A binder for this site on acyl-CoA thioester hydrolase faced a mixed chemical problem: the strands and loops of the surface set nonpolar side chains among acidic and basic ones. Covering such a surface displaces water from all of them, which is costly for any polar group left without a partner. All structures and outcomes described here were computed, and no affinity was measured.

Target sequence: MTDQSAPPPVATAQARSRIEWVDTDAAGIYHNSTVTRLVESVEAQLVRERGLDGYFPVAPRVRFEADFEAPLYFGQEVTTTLSVTNLGRSSMTFEFEVWGEEFEGAPRARAARGRYVTVHLDRSGPGPARSTPWPPDWVERLTRR

Starting minibinder: MSRTLRFRNPETGEEIELVFDDADPDLSPEAFLEAARAAGRNRVFYSFRDLFDRAEHVLVEVS

In silico complex, binder last:
């Protein structure tokens, strides 16, 4: 009997960052929307590393799911990992994890995890904006080691 | 088989066509329709780049 296992990600990126004052409420606990800032920062890093110039204006996000598993606090270091787990003709699926590093005696813990999908959307024509294949050179750059 | 869903923003007139087929397995019509209906009501997360973040896009055609 053979179980299916997850294939390796198409691409991955990781960054270390810190919970900033602007990310927190009056009690010093991060807003759930901080996950978006952290994840999009790593997405930008991945895009930059792979040379996908002009990605963000043409790749709106069409679905976002997250589980919040622990709080994060002002000044806490965070490691965010982002992986492209599926590269479709006109879409990309990302999976992410946000880990709060050891802080004020509390051990390292995962604060959030989730996934989202972006779509290549062509708004340049006279008709409707349309989902359209990723440029072939972007596909090559994403799939190259 | 592919399906095309067309959405229109009634305030701006912007239309968006999304094509769903086996080449984009993580794009499902049900997920898009659910997200579009939920965009103004049960938002848990907000990003300026979300296609349906503040969009009032409504489904106008399936083909």
């Amino acid at each position: 009997m053979t179980d299916q296992s997850a294939p390796p990600p198409v691409a991955t990126a990781q960054a270390r960052s810190r919970i900033e004052w602007v990310d927190t409420d009056a009690a010093g606990i991060y807003h759930n929307s901080t996950v978006t800032r952290l994840v999009e920062s790593v997405e930008a890093q991945l895009v930059r590393e792979r040379g996908l110039d002009g990605y963000f204006p043409v790749a709106p996000r069409v679905r976002f799911e997250a589980d919040f598993e622990a709080p994060l606090y002002f000044g806490q270091e965070v490691t965010t990992t982002l992986s492209v787990t599926n590269l479709g003709r006109s879409s990309m699926t990302f999976e992410f994890e946000v880990w709060g590093e050891e802080f004020e005696g509390a051990p390292r813990a995962r604060a959030a995890r989730g996934r989202y999908v972006t779509v290549h959307l062509d708004r340049s024509g006279p008709g409707p904006a349309r989902s359209t294949p990723w440029p072939p050179d972007w596909v090559e750059r994403l799939t190259r080691r | 088989m592919s399906r095309t869903l067309r959405f229109r923003n009634p305030e701006t007139g912007e239309e968006i066509e999304l094509v769903f087929d086996d080449a984009d397995p993580d794009l499902s019509p049900e997920a898009f329709l659910e997200a579009a209906r939920a965009a103004g009501r049960n938002r848990v997360f907000y990003s300026f780049r979300d296609l349906f973040d503040r969009a009032e896009h409504v489904l106008v055609e399936v083909s």

The starting design, which served as the initial reference, had no reliable pose from which to read contacts. The first variant changed alanine 23 to serine, valine 44 to methionine and leucine 51 to proline. Predicted affinity increased, and this became the reference. In a binder loop, Ser23 hydrogen-bonded to the backbone of target Arg89, while binder Met44 and Pro51 found no lasting partners. The new bond or a stiffer proline loop may have helped, but the edits were not separated.

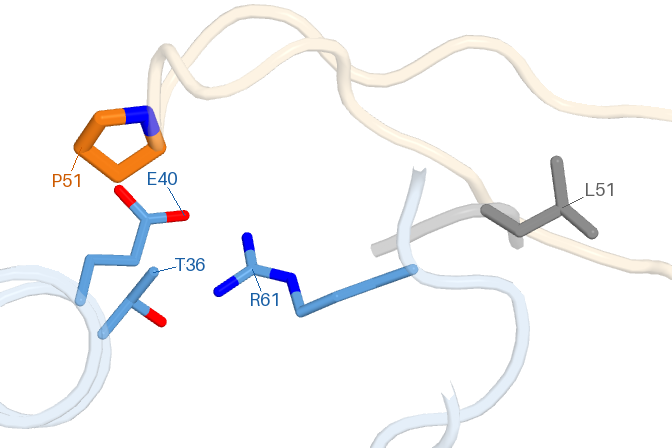
Leucine 51 to proline, with the old side chain in gray, the new one in orange and target Thr36, Glu40 and Arg61 in blue. Each close-up shows one of several predicted models, with close polar atoms joined by dashes; only those that persist from model to model count as bonds in the text.

Phenylalanine 32 to leucine was paired with arginine 49 to tyrosine. Phe32, in the binder's helix, lay against target Val62 and Arg63. Arg49, in its fourth strand, formed a salt bridge with target Glu43, touched Phe56, bonded to the Ala59 backbone and sat near the like-charged Arg61. The pair was predicted to impair binding and was dropped. The variant could not be placed reliably, possibly because it lost aromatic packing, the salt bridge or both.

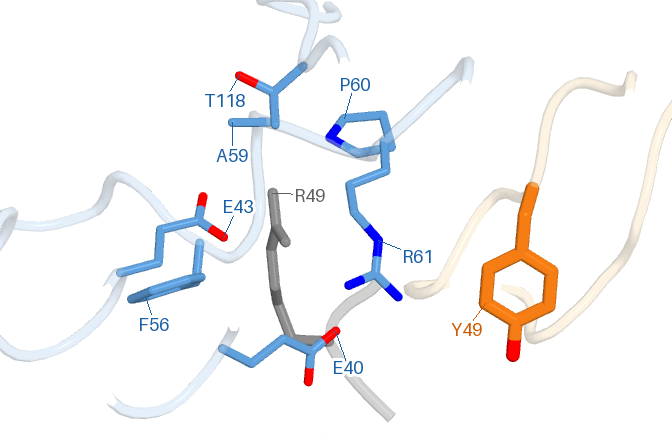
Arginine 49 to tyrosine near target Glu43, Phe56, Ala59 and Arg61.

Aspartate 24 to glycine altered a loop residue that touched target Gly88 and hydrogen-bonded to the backbone of Arg89, Ser90 and Ser91, as well as the Ser91 side chain. Predicted affinity decreased sharply, so the binder kept Asp24. No convincing pose remained. The carboxylate probably anchored this target loop, which glycine, lacking a side chain, could not do.

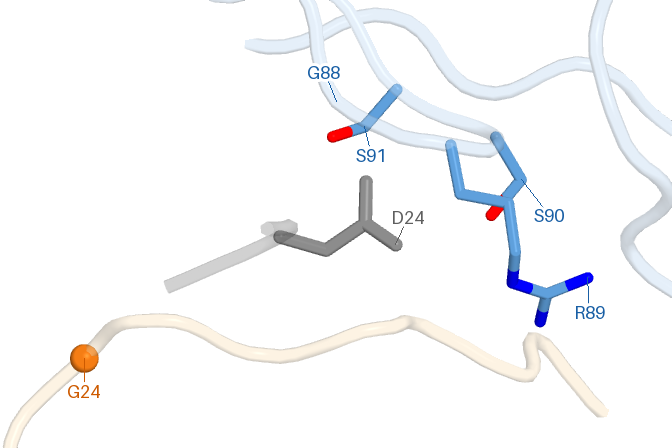
Aspartate 24 to glycine beside target Gly88, Arg89, Ser90 and Ser91.

Serine 47 to alanine changed a loop residue that only grazed target Pro60 and Arg61. The edit was expected to enhance affinity and was carried forward. Ala47 made a backbone-to-backbone hydrogen bond with target Arg63, and binder Leu18 and Ala35 gained packing against target Val62 and Arg63, respectively. Removing the hydroxyl may have let the main chain settle against the target strand.

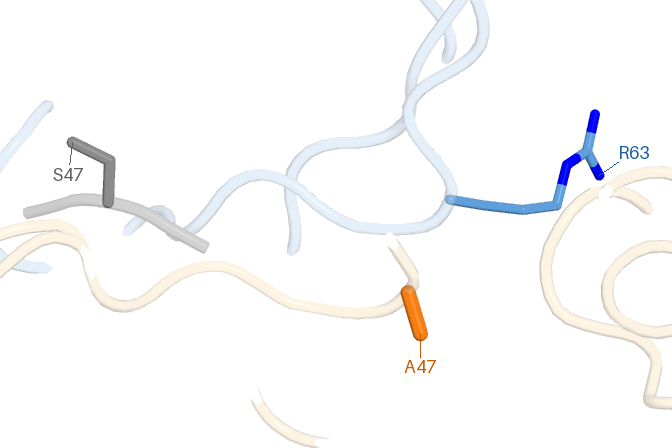
Serine 47 to alanine with target Arg63.

Leucine 27 to aspartate, phenylalanine 45 to methionine and arginine 54 to phenylalanine came together. The binder's loop residue Leu27 covered target Val117 and Val119; on its strands, Phe45 leaned on target Arg63 and Arg54 formed a salt bridge with target Glu40. This variant was expected to be a much weaker binder and was discarded. It had no dependable pose. A charge beside the valines, a missing ring and a broken ion pair were all plausible causes.

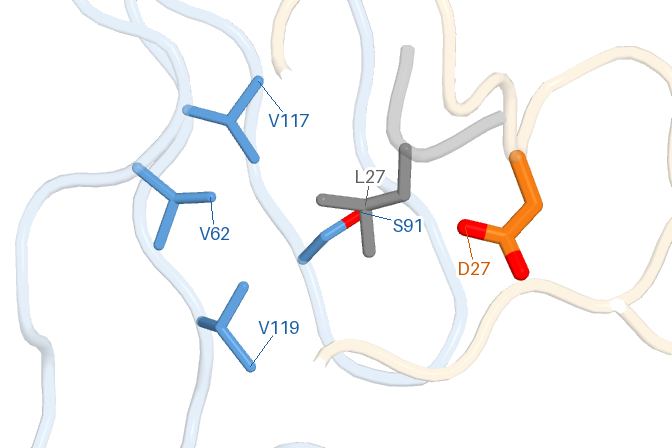
Leucine 27 to aspartate among target Val62, Ser91, Val117 and Val119.

Another variant combined arginine 41 to proline, at a loop position with no persistent target contact, and phenylalanine 48 to leucine, at a strand position resting on target Pro60 and Val62. It was predicted to improve binding and became the reference. Leu48 kept both partners. Binder Pro51 gained packing against target Phe56 and Ala59, and binder Phe52 moved from target Pro57 to Arg123, although binder Ser23 lost its bonds to target Asn86 and Arg89. Either edit could have prompted this apparent reseating.

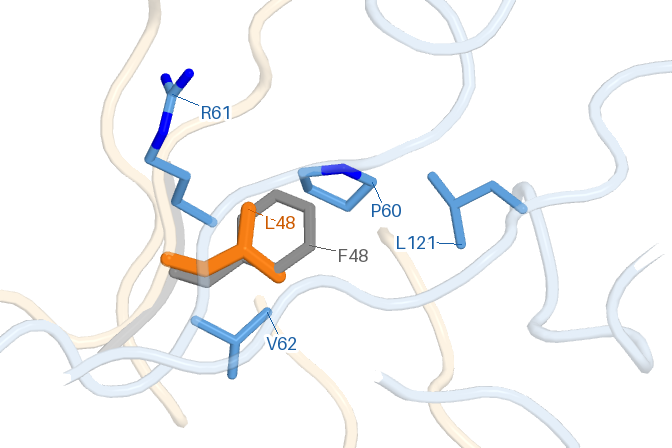
Phenylalanine 48 to leucine with target Pro60, Arg61, Val62 and Leu121.

Phenylalanine 7 to asparagine was tried with alanine 31 to phenylalanine and phenylalanine 45 to glutamate. Phe7, in the binder's first strand, brushed target Val62, while its helical Ala31 and strand Phe45 both met target Arg63. A large decrease in predicted affinity followed, and the reference stood. No pose was well defined. Crowding at position 31 or the loss of aromatic side chains, which may also have supported the fold, could have been responsible.

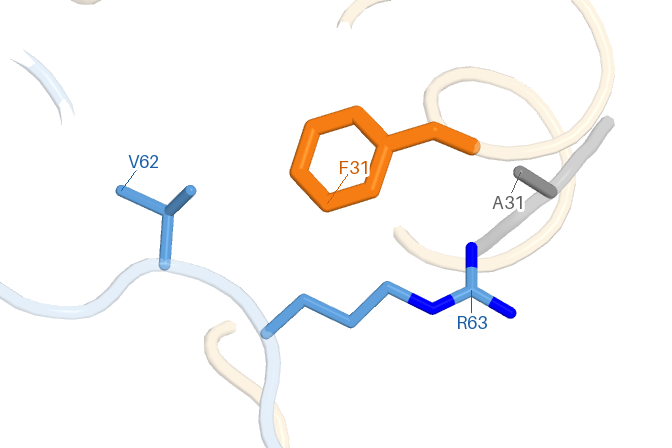
Alanine 31 to phenylalanine beside target Val62 and Arg63.

Arginine 6 to serine shortened a first-strand residue that had only glancing contact with target Pro128. Predicted affinity was essentially unchanged, and the edit was not adopted. Ser6 made no consistent contact, suggesting that this position contributed little to the interface.

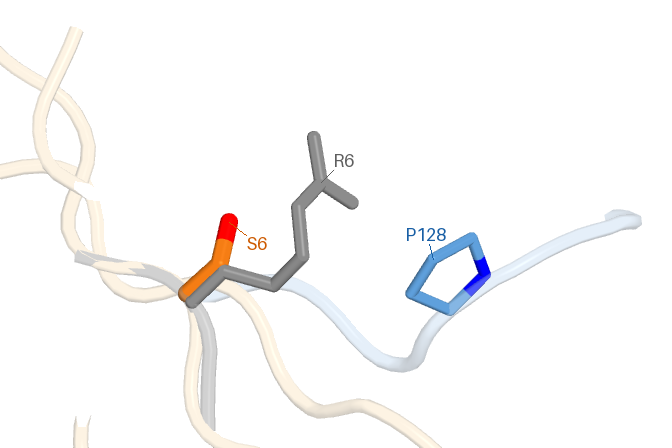
Arginine 6 to serine near target Pro128.

Glutamate 17 to glutamine, arginine 43 to leucine and arginine 49 to histidine all fell in binder strands. Glu17 touched target Pro128 and paired with the backbone of Ala129 and Ser131. Arg43 formed salt bridges with target Glu65 and Asp67, and Arg49 by now shared a backbone hydrogen bond with target Arg61. The combination was expected to reduce affinity greatly and was rejected. It lacked a reliable pose. Since the new residues could in principle keep backbone bonds, removal of the Arg43 charge was a reasonable, though unisolated, suspect.

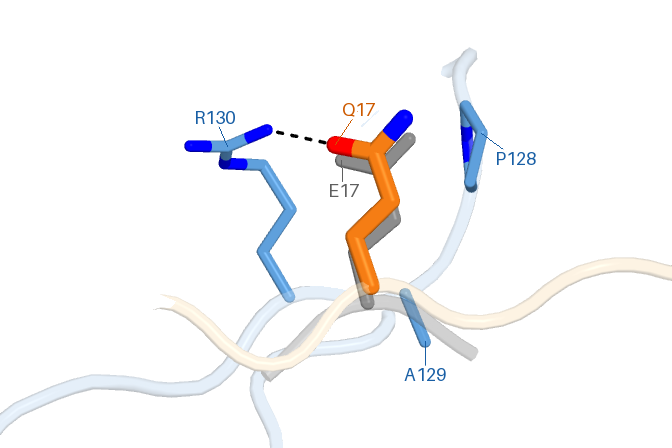
Glutamate 17 to glutamine with target Pro128, Ala129 and Arg130.

Arginine 49 to tyrosine was then tried alone, at the residue whose backbone bonded to target Arg61. Predicted affinity increased, and Tyr49 entered the reference. It preserved that bond and added packing against Arg61, while binder Tyr46 switched from packing against the same arginine to hydrogen-bonding with it. A neutral ring probably suited this cation better than another positive charge did. The earlier paired result may therefore have reflected the edit at position 32, or the different contacts Arg49 had then.

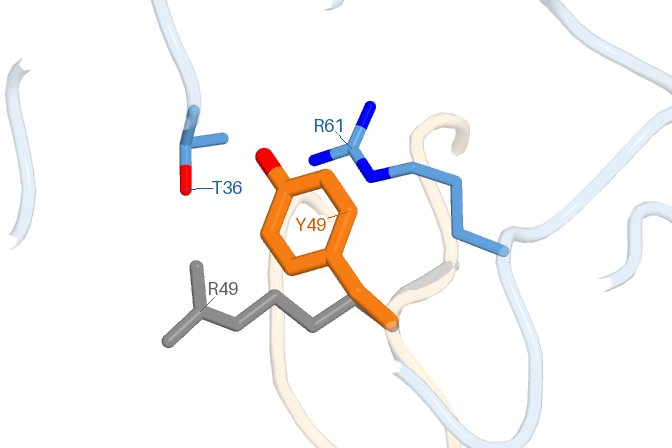
Arginine 49 to tyrosine with target Thr36 and Arg61.

Isoleucine 16 to glutamine accompanied proline 51 to alanine. Ile16, in the binder's second strand, contacted target Leu121, and its loop residue Pro51 nestled against target Phe56, Ala59 and Pro60. The variant was predicted to impair binding severely and was set aside. Gln16 only skimmed target Arg123, and Ala51 scarcely reached target Phe56. Contacts also shifted along the strand, with binder Val19 replacing Glu17 in pairing with target Ala129. Both edits removed nonpolar packing that this shift apparently could not replace.

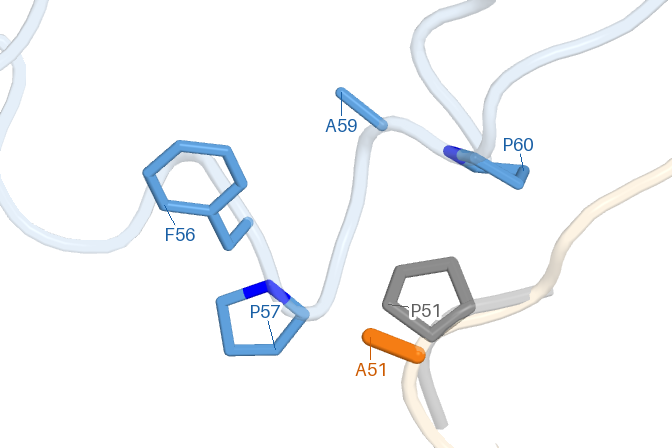
Proline 51 to alanine beside target Phe56, Pro57, Ala59 and Pro60.

In the helix, alanine 31 to glycine was combined with phenylalanine 32 to glutamate. Both original residues lay against target Arg63, and Phe32 also covered target Val62. Predicted affinity decreased steeply, and neither edit was kept. The replacements made only faint contact with Arg63. Lost packing probably mattered, and glycine may also have destabilized the helix.

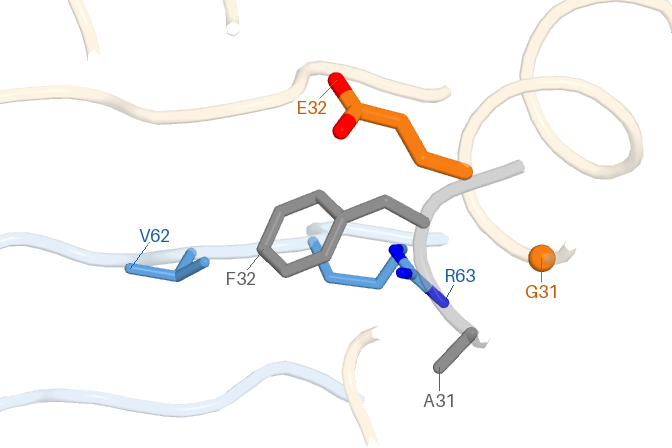
Phenylalanine 32 to glutamate and alanine 31 to glycine with target Val62 and Arg63.

Alanine 35 to phenylalanine enlarged a helix residue that touched target Arg63 and Glu65. The result was expected to be a weaker binder, so alanine stayed. Phe35 retained only the Glu65 contact, and binder Asp26 lost its packing against target Thr93. The ring may have been too bulky for the helix to sit as before.

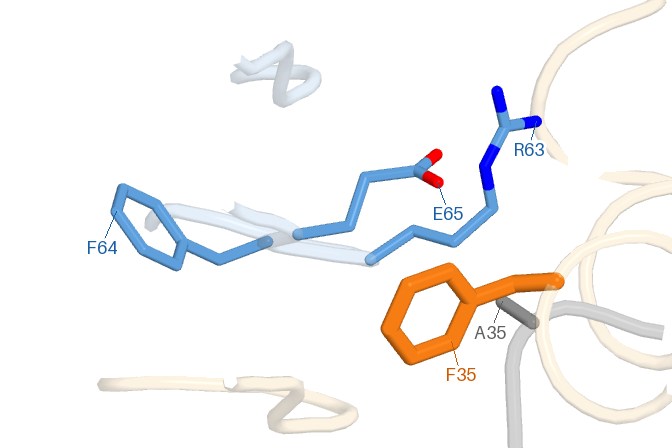
Alanine 35 to phenylalanine near target Arg63, Phe64 and Glu65.

Aspartate 24 to tryptophan was paired with arginine 43 to valine. Binder Asp24 hydrogen-bonded to target Arg89, Ser90 and Ser91, while binder Arg43 paired with target Glu65 and Asp67. These edits were expected to reduce affinity substantially and were dropped. Trp24 lay against target Val119 instead, and Val43 only grazed target Ala66, Asp67 and Phe68. Nonpolar contact seemed a poor substitute for the two polar anchors.

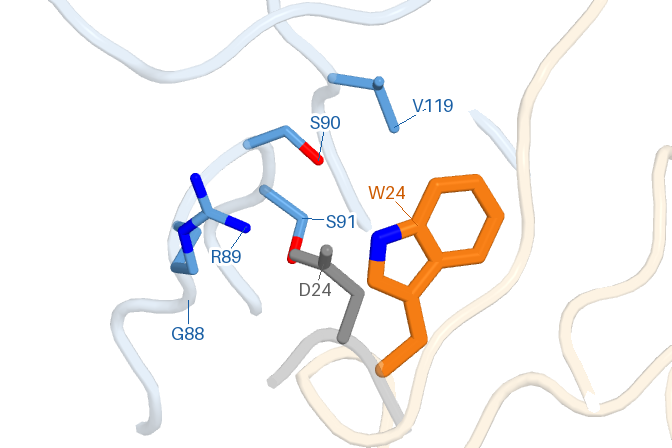
Aspartate 24 to tryptophan with target Gly88 through Ser91 and Val119.

Aspartate 50 to serine changed a fourth-strand residue that formed a salt bridge with target Arg123. Predicted affinity decreased, and the reference kept Asp50. Ser50 merely brushed target Pro60, and neighboring binder Pro51 lost contact with target Phe56 and Ala59. The ion pair may thus also have held the adjacent loop in place.

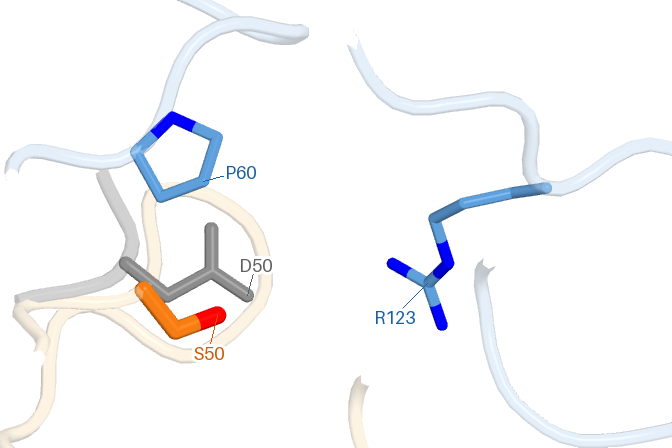
Aspartate 50 to serine with target Pro60 and Arg123.

Leucine 27 to isoleucine reshaped the loop side chain resting on target Val119. Predicted binding stayed about level, and leucine was retained. Ile27 reached both target Val117 and Val119, but binder Asp26 lost its salt bridge with target Arg115. Either aliphatic residue appeared to fit, with the gain and loss perhaps cancelling.

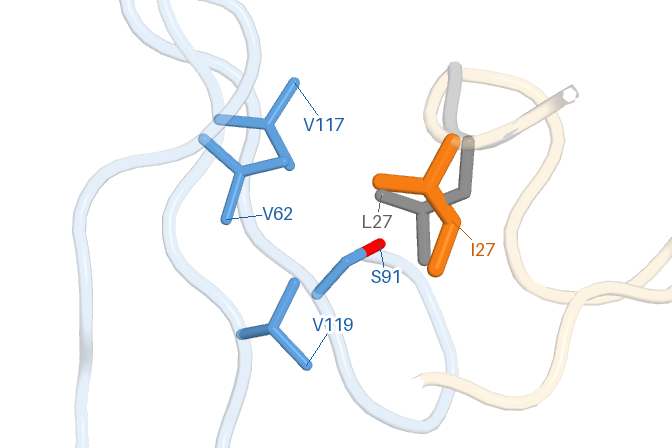
Leucine 27 to isoleucine near target Val62, Ser91, Val117 and Val119.

Leucine 27 to lysine, arginine 43 to glutamate and alanine 47 to isoleucine were made together. The old residues supplied, respectively, packing against target Val119, salt bridges with Glu65 and Asp67, and a backbone bond with Arg63. The variant was expected to be a far weaker binder and was not kept. No trustworthy pose emerged. Possible causes included charge on a nonpolar patch, repulsion between carboxylates and crowding beside the paired backbones.

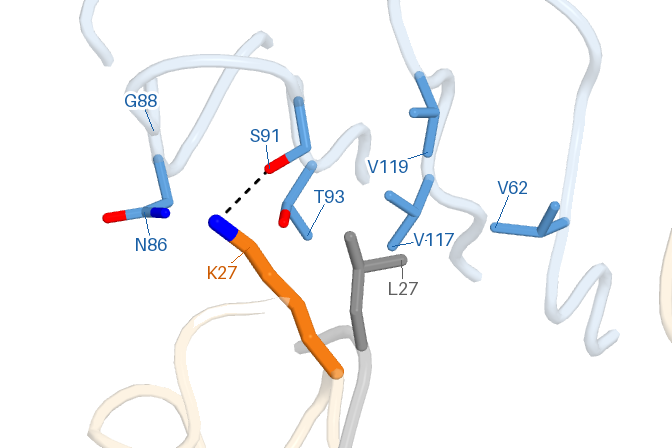
Leucine 27 to lysine amid target Val62, Ser91, Thr93, Val117 and Val119.

Serine 28 to aspartate altered a loop residue with no stable target contact. It was predicted to improve binding and was adopted. Asp28 had no steady partner either, but nearby binder Ser23 and Asp26 gained hydrogen bonds to target Arg89 and Asn86, respectively. Binder Asp24 added packing against Arg89, while binder Ala35 lost contact with target Arg63. The effect seemed indirect, perhaps through loop shape or long-range attraction to the target's arginines.

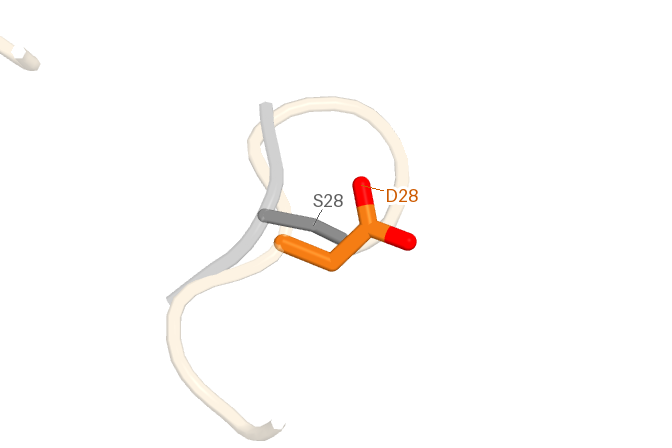
Serine 28 to aspartate, with no target residue near enough to be drawn.

That variant was the best overall, with predicted affinity far above that of the starting design. It carried the new residues Ser23, Asp28, Pro41, Met44, Ala47, Leu48, Tyr49 and Pro51.

Final minibinder: MSRTLRFRNPETGEEIELVFDDSDPDLDPEAFLEAARAAGPNRMFYALYDPFDRAEHVLVEVS

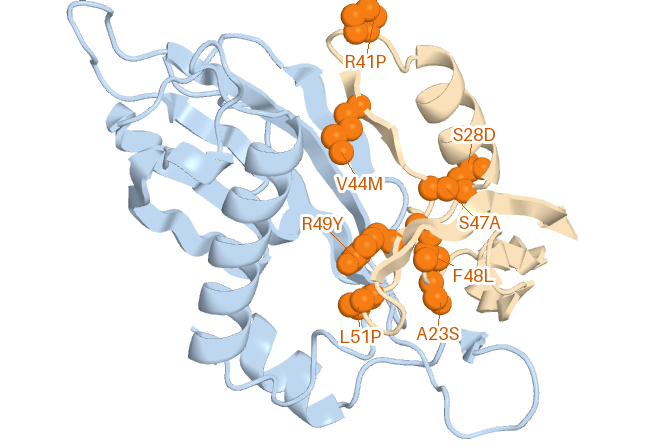
The final complex, with the target in pale blue, the binder in pale orange and side chains that differ from the start as orange spheres.

The predictions favored a binder that paired its backbone with the target in two places: binder residues 42 to 49 along target Arg61 to Phe68, and binder Glu17 against target Ala129 and Ser131. Around this pairing they favored polar anchors, namely aspartate at binder position 24 for target Arg89 to Ser91, aspartate at 50 for target Arg123 and, judging from combined edits, arginine at 43 for target Glu65 and Asp67. Tyrosine suited position 49 beside target Arg61, alanine suited 35 and 47, and aspartate at 28 helped without steady contact.

The favored nonpolar contacts, inferred mostly from combined edits, placed binder Ile16 on target Leu121, leucine or isoleucine at 27 on target Val119, Phe32 and Leu48 on target Val62, and Pro51 on target Phe56, Ala59 and Pro60. The predictions disfavored variants that removed the polar anchors, put polar or charged groups at these nonpolar contacts, or added bulk where the binder's helix met the target.